# Side-chain changes in a minibinder against a bacterial phosphatase

The target is a bacterial phosphatase: MLKEIHNYLSLTKSIATAGQPSEGQIAAIAENGYEVVVNLGLADAEYALDNEEAVVRAHGMQYIHLPVIWERPTHSDLEQFFMVMETNKNKKMFVHCAANMRVSVFMALYRVLRLGWSEEKAFEQVKRIWVPNDVWQTFIDEILEQDNSDS

The starting binder has 64 residues: QKKPTSKQKEIIYIVAYQLREGKLTLEFLSIFSKETKSFVEEYLIKEKDKETLKIFKKYLKKLQ

Backbone model:
Amino acid sequence: MLKEIHNYLSLTKSIATAGQPSEGQIAAIAENGYEVVVNLGLADAEYALDNEEAVVRAHGMQYIHLPVIWERPTHSDLEQFFMVMETNKNKKMFVHCAANMRVSVFMALYRVLRLGWSEEKAFEQVKRIWVPNDVWQTFIDEILEQDNSDS
Amino acid sequence: QKKPTSKQKEIIYIVAYQLREGKLTLEFLSIFSKETKSFVEEYLIKEKDKETLKIFKKYLKKLQ
């Protein structure tokens, strides 16, 4: 059931990532014990569910919407994502966008910068989804260079 | 001639990428409008990607 969600990955026992679930798939997410749904996709896009927040909440889960503009991810977007992940680290979390492309990058950066993973290990799940385009690779490089400068 | 919106450009990129990598599913493709699917087709034509376009047309036929 969950494996049929677009580009689904089970990253840990408590964290799964994916593209956009259908309304019926949100019910399955709740039935599998997830407590928080984090959506990085855009509300008015064709992949977006009407009233996703209401559907998620109706199944007893918390809904957090951090829309990330496909062509312009920002450092502020990433910092908000880090805060969400850290605040909810003891909960079972389902993190999605349209196709897991945005999520895969944000999760990899979280694992490097906040959890101390090597870049190689953290970016393995990204490779299972995509090779980031120029916009997203530039974003990755800028974020990682900023961290090296701060150290 | 009508141009894709910014949100449609995102979808065009995702669909084209997944199609080229052999990762596109019919379920995912089915959620998009006929207009957006036409923009994907136009994109592949402009890119002169004949093999991917051929595969895409097979996907569209399966959805009918």

The site consists mostly of target loops. One carries L42, D44, A45, E46 and Y47. Target W70, A99, M101 and W130 offer nonpolar surface, R102 a positive charge, and H6 and N7 polar groups. The binder covers much of this site with helix 1, while helix 2, helix 3 and the loop between them reach target H6, E46 and Y47.

All structures and outcomes here come from computational prediction, and none from a laboratory measurement. Each design is built on, and compared with, the reference: the highest-ranking binder so far, initially the starting sequence.

## Design 1: E27→R/T36→Y

E27→R/T36→Y ranks far lower than the reference. Binder E27, in helix 2, has no stable target contact, whereas T36, in helix 3, hydrogen-bonds to target E46. The variant cannot be placed reliably on the target. Tyrosine may be too large to reproduce threonine's bond, but the charge reversal at 27 could also contribute.

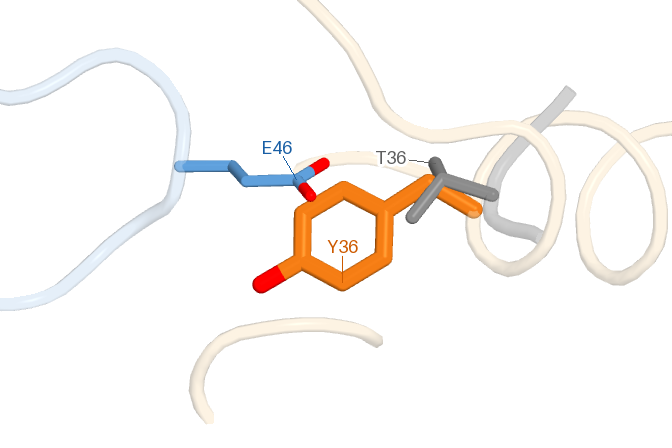
Binder T36→Y beside target E46, with the old side chain in gray, the new one in orange and the target in blue. Throughout, dashed lines are the polar contacts of just the one model drawn; the discussion ignores those that don't recur across predictions.

## Design 2: Q18→Y/T36→N

Q18→Y/T36→N brings a large predicted loss. In the reference, binder Q18 in helix 1 hydrogen-bonds to target H6, and binder T36 to target E46. Both replacements can form hydrogen bonds, though with different reach and geometry. No trustworthy complex emerges to show which change is responsible.

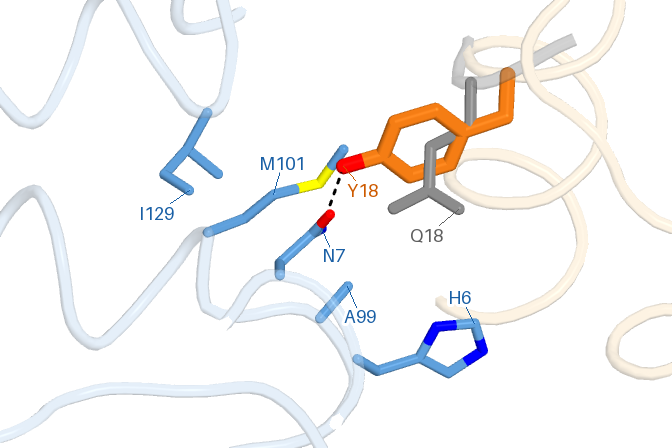
Binder Q18→Y with target H6, N7, A99, M101 and I129.

## Design 3: E10→A/Y17→R

E10→A/Y17→R is expected to hurt badly. Both positions lie in helix 1. Binder E10 forms a salt bridge with target R102, hydrogen-bonds to Y47 and lies against Y47 and W70. Binder Y17 rests on target M101 and W130 and hydrogen-bonds to the V131 backbone. The variant's placement is uncertain, plausibly because it gives up a charge pair and an aromatic surface together.

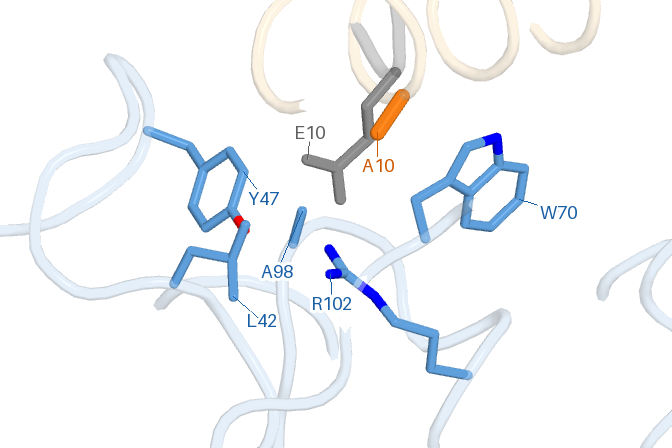
Binder E10→A among target L42, Y47, W70, A98 and R102.

## Design 4: E10→F/Y13→W

E10→F/Y13→W comes out behind in the prediction. Binder F10 touches target Y47, W70, A98 and R102, but cannot make glutamate's salt bridge or hydrogen bond. One helical turn along, W13 keeps tyrosine's contacts with target W70, W130 and N133 and adds M101. The extra nonpolar contact may fail to repay the lost polar bonds, although the two changes cannot be judged separately.

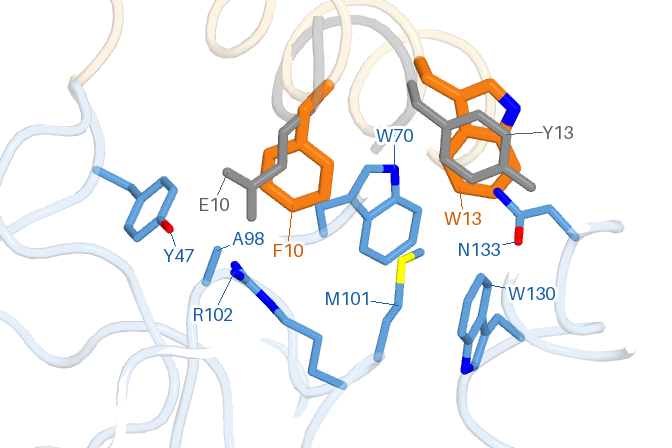
Binder E10→F/Y13→W with target Y47, W70, M101, R102, W130 and N133.

## Design 5: Q18→Y/S33→Q

Q18→Y/S33→Q is predicted to weaken binding. Binder Y18 keeps the hydrogen bond to target H6 and adds one to N7. In the loop after helix 2, binder S33 bonds to target E46 through both backbone and side chain; Q33 lies against E46 but retains only the backbone bond. Losing the serine hydroxyl is one possible cost, and the bulk of Y18 is another.

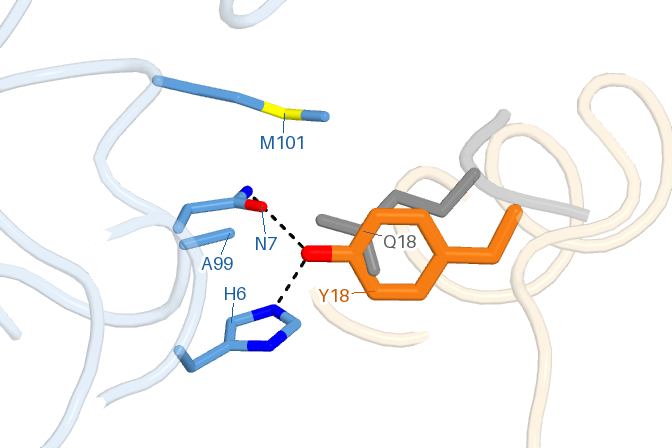
Binder Q18→Y near target H6, N7, A99 and M101.

## Design 6: I31→L/K50→Y

I31→L/K50→Y ranks higher and becomes the reference. In helix 2, binder L31 lies against target Y47 just as isoleucine does. Position 50, in helix 4, has no lasting target contact with either side chain. The contacts do not explain the gain, and neither change can take sole credit.

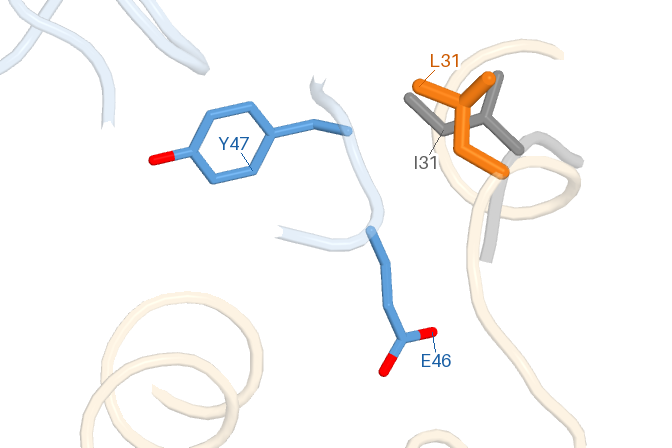
Binder I31→L beside target E46 and Y47.

## Design 7: T25→I

T25→I gives a predicted gain and is carried forward. This binder loop position only grazes target H6, before and after. The differences appear elsewhere: binder I14 reaches target W70 and binder Q18 bonds to target N7, while binder K23 loses its bond to the target R128 backbone. A nonpolar residue here may subtly alter how the binder sits.

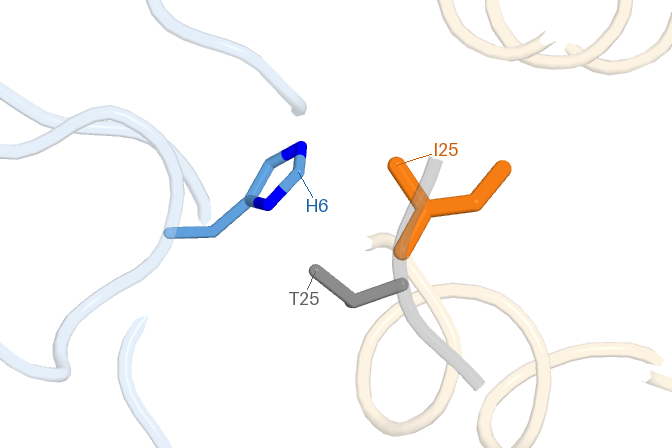
Binder T25→I next to target H6.

## Design 8: K7→Y

K7→Y ranks lower. In the reference, binder K7, early in helix 1, lies along target L42 and D44 and forms a salt bridge with D44. Tyrosine instead touches target D44, A45 and E46, hydrogen-bonding to E46. Binder I11, I14 and Q18 also lose contacts, though K9 and Y13 gain some. A flexible, positive side chain seems to suit this acidic target loop better than a ring.

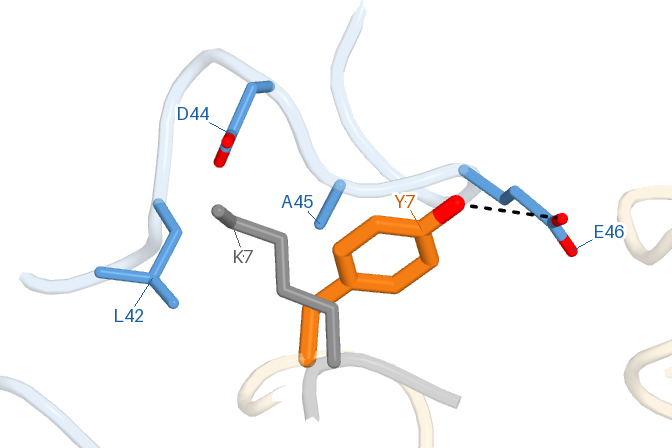
Binder K7→Y with target L42, D44, A45 and E46.

## Design 9: Y17→S/T36→F

Y17→S/T36→F falls far behind in the prediction. Serine is probably too short to cover target M101 and W130 as binder Y17 does, and phenylalanine lacks the hydroxyl that binder T36 offers target E46. Either could be costly, but there is no dependable bound arrangement to inspect.

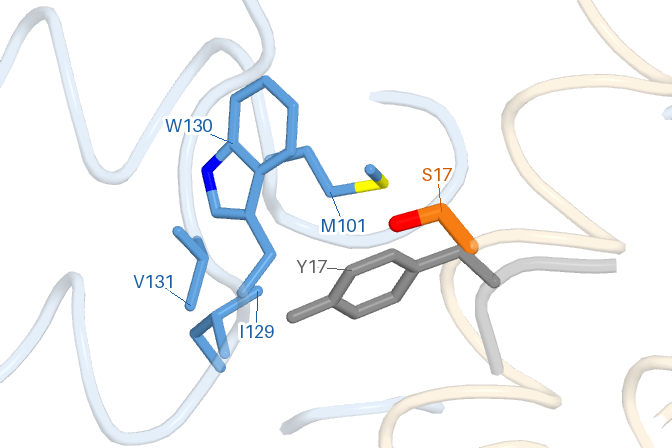
Binder Y17→S with target M101, I129, W130 and V131.

## Design 10: F28→K

F28→K is predicted to weaken binding greatly. Binder F28, in helix 2, rests against target H6. Lysine keeps that contact and adds a hydrogen bond to the target Q20 backbone, but binder I14, Q18 and L31 lose contact with target W70, N7 and Y47, respectively. The ring may support the surrounding interface in a way that a flexible, charged chain cannot.

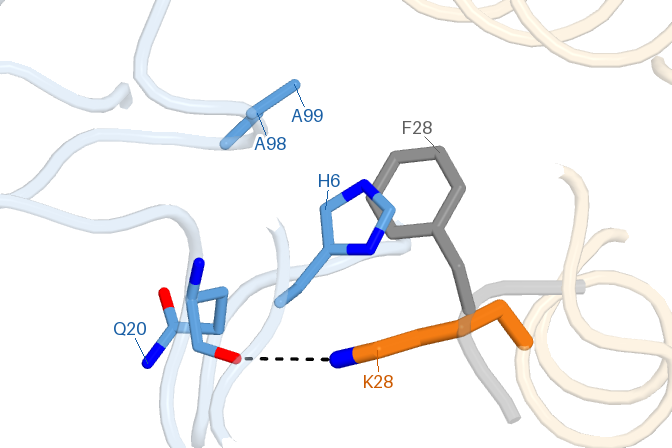
Binder F28→K among target H6, Q20, A98 and A99.

## Design 11: A16→V/Q18→E

A16→V/Q18→E comes out ahead in the prediction, and both changes enter the reference. Binder position 16, in helix 1, makes no consistent target contact either way. E18 preserves glutamine's hydrogen bonds to target H6 and N7. Binder I25 now settles against target H6, while binder I14 leaves target W70. The carboxylate may accept hydrogen bonds more strongly, or valine may improve the binder's own packing; the paired result cannot distinguish these.

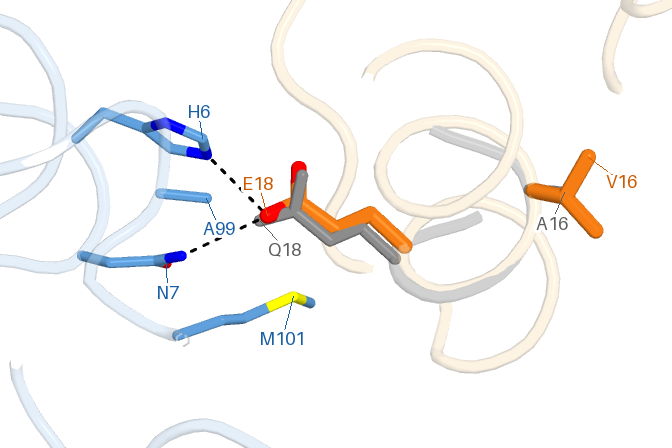
Binder A16→V/Q18→E with target H6, N7, A99 and M101.

## Design 12: E18→I/F32→L

E18→I/F32→L ranks much lower. Binder I18 touches target H6 but cannot keep the hydrogen bonds to H6 and N7. Binder F32, in the loop after helix 2, covers target E46 and Y47, whereas leucine only skims E46. Binder S6, K23 and I25 lose contacts too. Both the missing polar bonds and the missing ring are plausible causes.

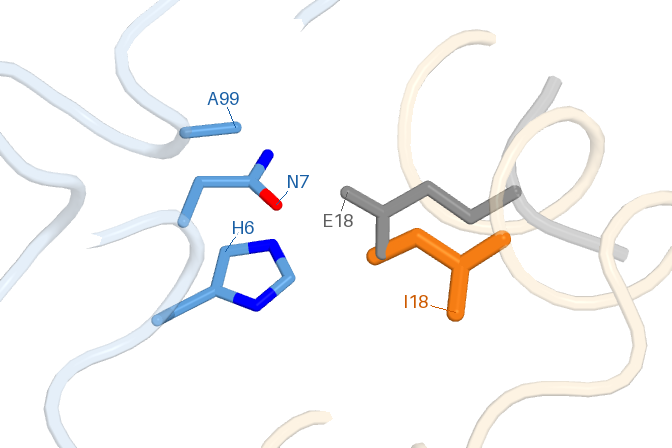
Binder E18→I near target H6, N7 and A99.

## Design 13: S33→T

S33→T leaves the ranking about level, so the reference keeps serine. Binder T33 preserves both the backbone and side-chain hydrogen bonds to target E46 and adds some packing against it. The shared hydroxyl probably explains the tolerance, with the extra methyl group bringing no clear benefit.

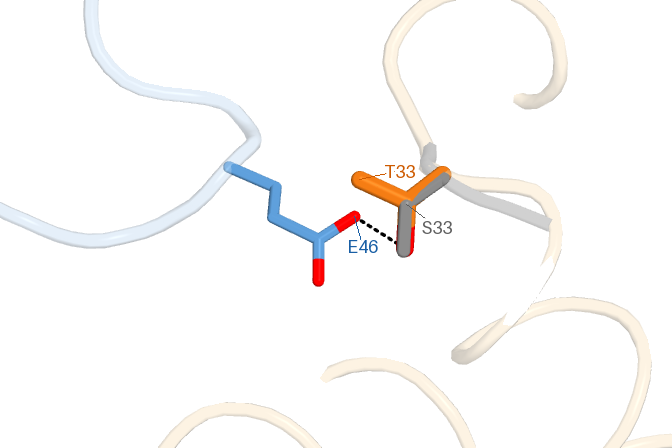
Binder S33→T beside target E46.

## Design 14: Y17→L

Y17→L is a predicted loss. Leucine still meets target M101 and W130, but the hydrogen bond to the target V131 backbone disappears, as does binder I25's contact with target H6. This single change suggests that nonpolar contact is only part of tyrosine's contribution: its ring also holds a hydroxyl within reach of the target backbone.

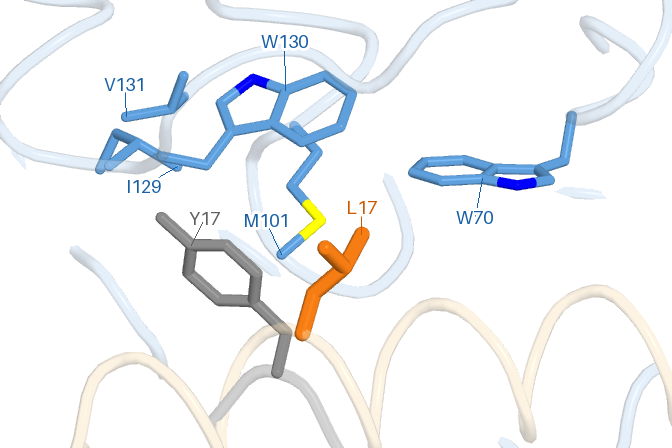
Binder Y17→L with target W70, M101, I129, W130 and V131.

## Design 15: Y13→I/I14→R

With Y13→I/I14→R, the ranking drops steeply. In the reference, binder Y13 contacts target W70, M101, W130 and N133, and its helix 1 neighbor I14 sits against target A99 and M101. The variant has no convincing placement. Removing a ring and introducing a long, charged side chain probably both clash with the needs of this largely nonpolar patch, though their effects are not separated.

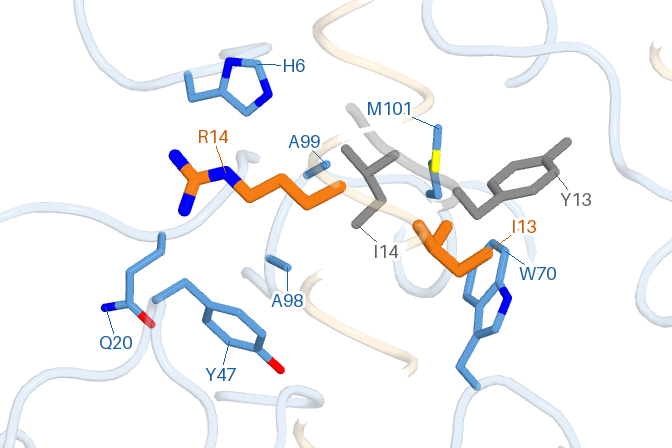
Binder Y13→I/I14→R among target Y47, W70, A98, A99 and M101.

## Design 16: I25→N/T36→K

I25→N/T36→K is expected to hurt severely. Binder N25 still touches target H6, while binder K36 trades threonine's hydrogen bond for packing and a salt bridge with target E46. These contacts alone do not explain so large a loss. Design 7 suggests that a polar residue at 25 is less favorable, and a mobile lysine may be a poor substitute for a short hydroxyl side chain.

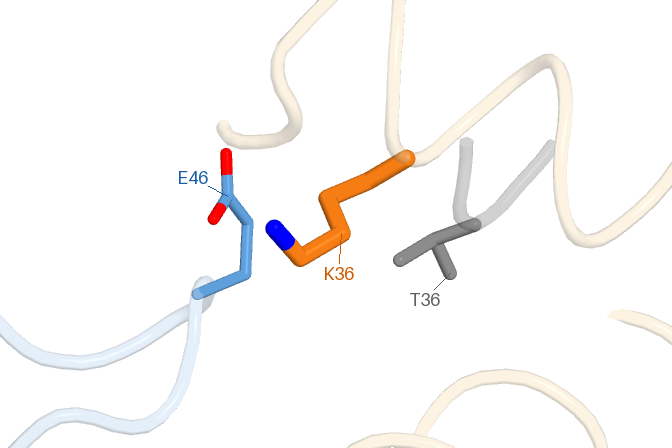
Binder T36→K next to target E46.

## Design 17: K7→V/Y17→L

K7→V/Y17→L produces a large predicted loss. Binder K7 spans target L42, D44 and A45, but valine reaches only A45. Binder L17 lacks tyrosine's backbone bond and now merely brushes target M101, I129 and W130. Since Y17→L alone costs less against the same reference, removing lysine's length and charge appears to add to the damage.

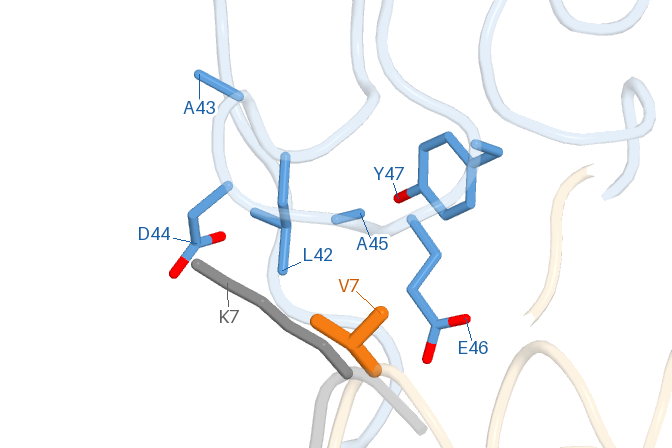
Binder K7→V along the target stretch from L42 to Y47.

## Design 18: L31→N

L31→N comes out roughly even in the prediction, and leucine stays. Binder N31 gives up the contact with target Y47 and makes only a glancing one with E46. Binder K23 gains a hydrogen bond to target N7, while binder S6 and I25 lose their contacts with target E71 and H6. Packing from position 31 seems either dispensable or readily offset.

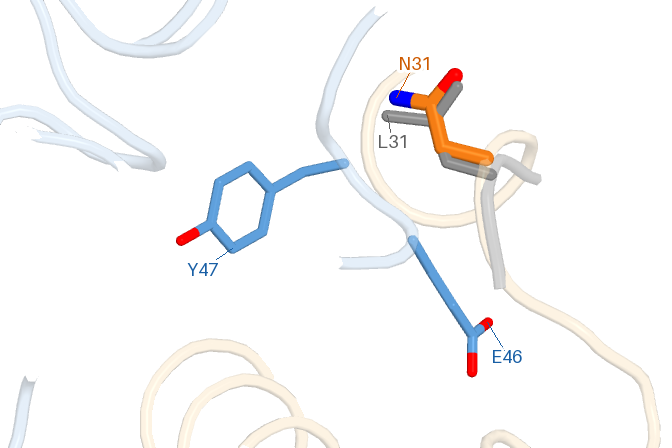
Binder L31→N beside target E46 and Y47.

## The final design

Design 11 is the best overall and ranks far higher than the start, with a confidently predicted interface. It carries A16→V/Q18→E/T25→I/I31→L/K50→Y.

Its sequence is: QKKPTSKQKEIIYIVVYELREGKLILEFLSLFSKETKSFVEEYLIKEKDYETLKIFKKYLKKLQ

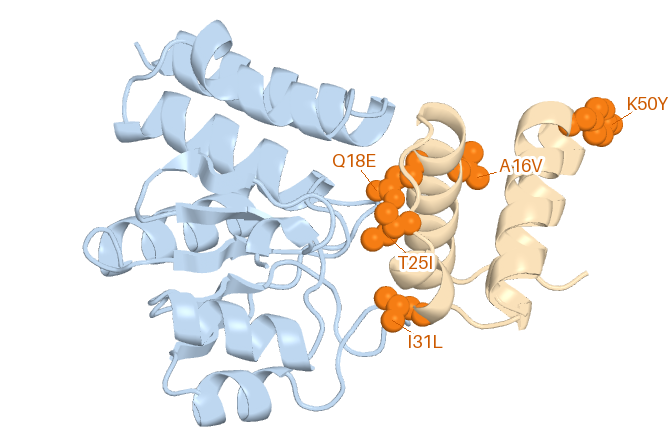
The whole final complex, with the target in pale blue, the binder in pale orange and side chains that differ from the start as orange spheres.

## What this target wants from a binder

The predictions favor a helix 1 that matches each patch it crosses. Binder position 7 prefers a long, positive side chain near target D44, and position 17 a tyrosine that both covers target M101 and W130 and bonds to the V131 backbone. Single changes support both preferences. Paired changes suggest, less directly, keeping binder E10 opposite target R102 and Y47, aromatic Y13 and aliphatic I14 on the nonpolar patch around target M101, and a hydrogen-bonding residue such as E18 beside target H6 and N7.

Beyond helix 1, the predictions favor nonpolar I25 and aromatic F28 near target H6. Around target E46, they favor binder F32 and small hydroxyl side chains: serine or threonine at 33 and threonine at 36, although 32 and 36 are only varied alongside other positions. Binder position 31 is more tolerant, and the separate contributions of V16 and Y50 remain unknown.

The changes to avoid, by these predictions, are those that put charge into the nonpolar contacts, shrink the aromatic residues at the interface, or trade a well-placed polar bond for bulk. A new hydrogen bond or salt bridge does not by itself make a design rank higher.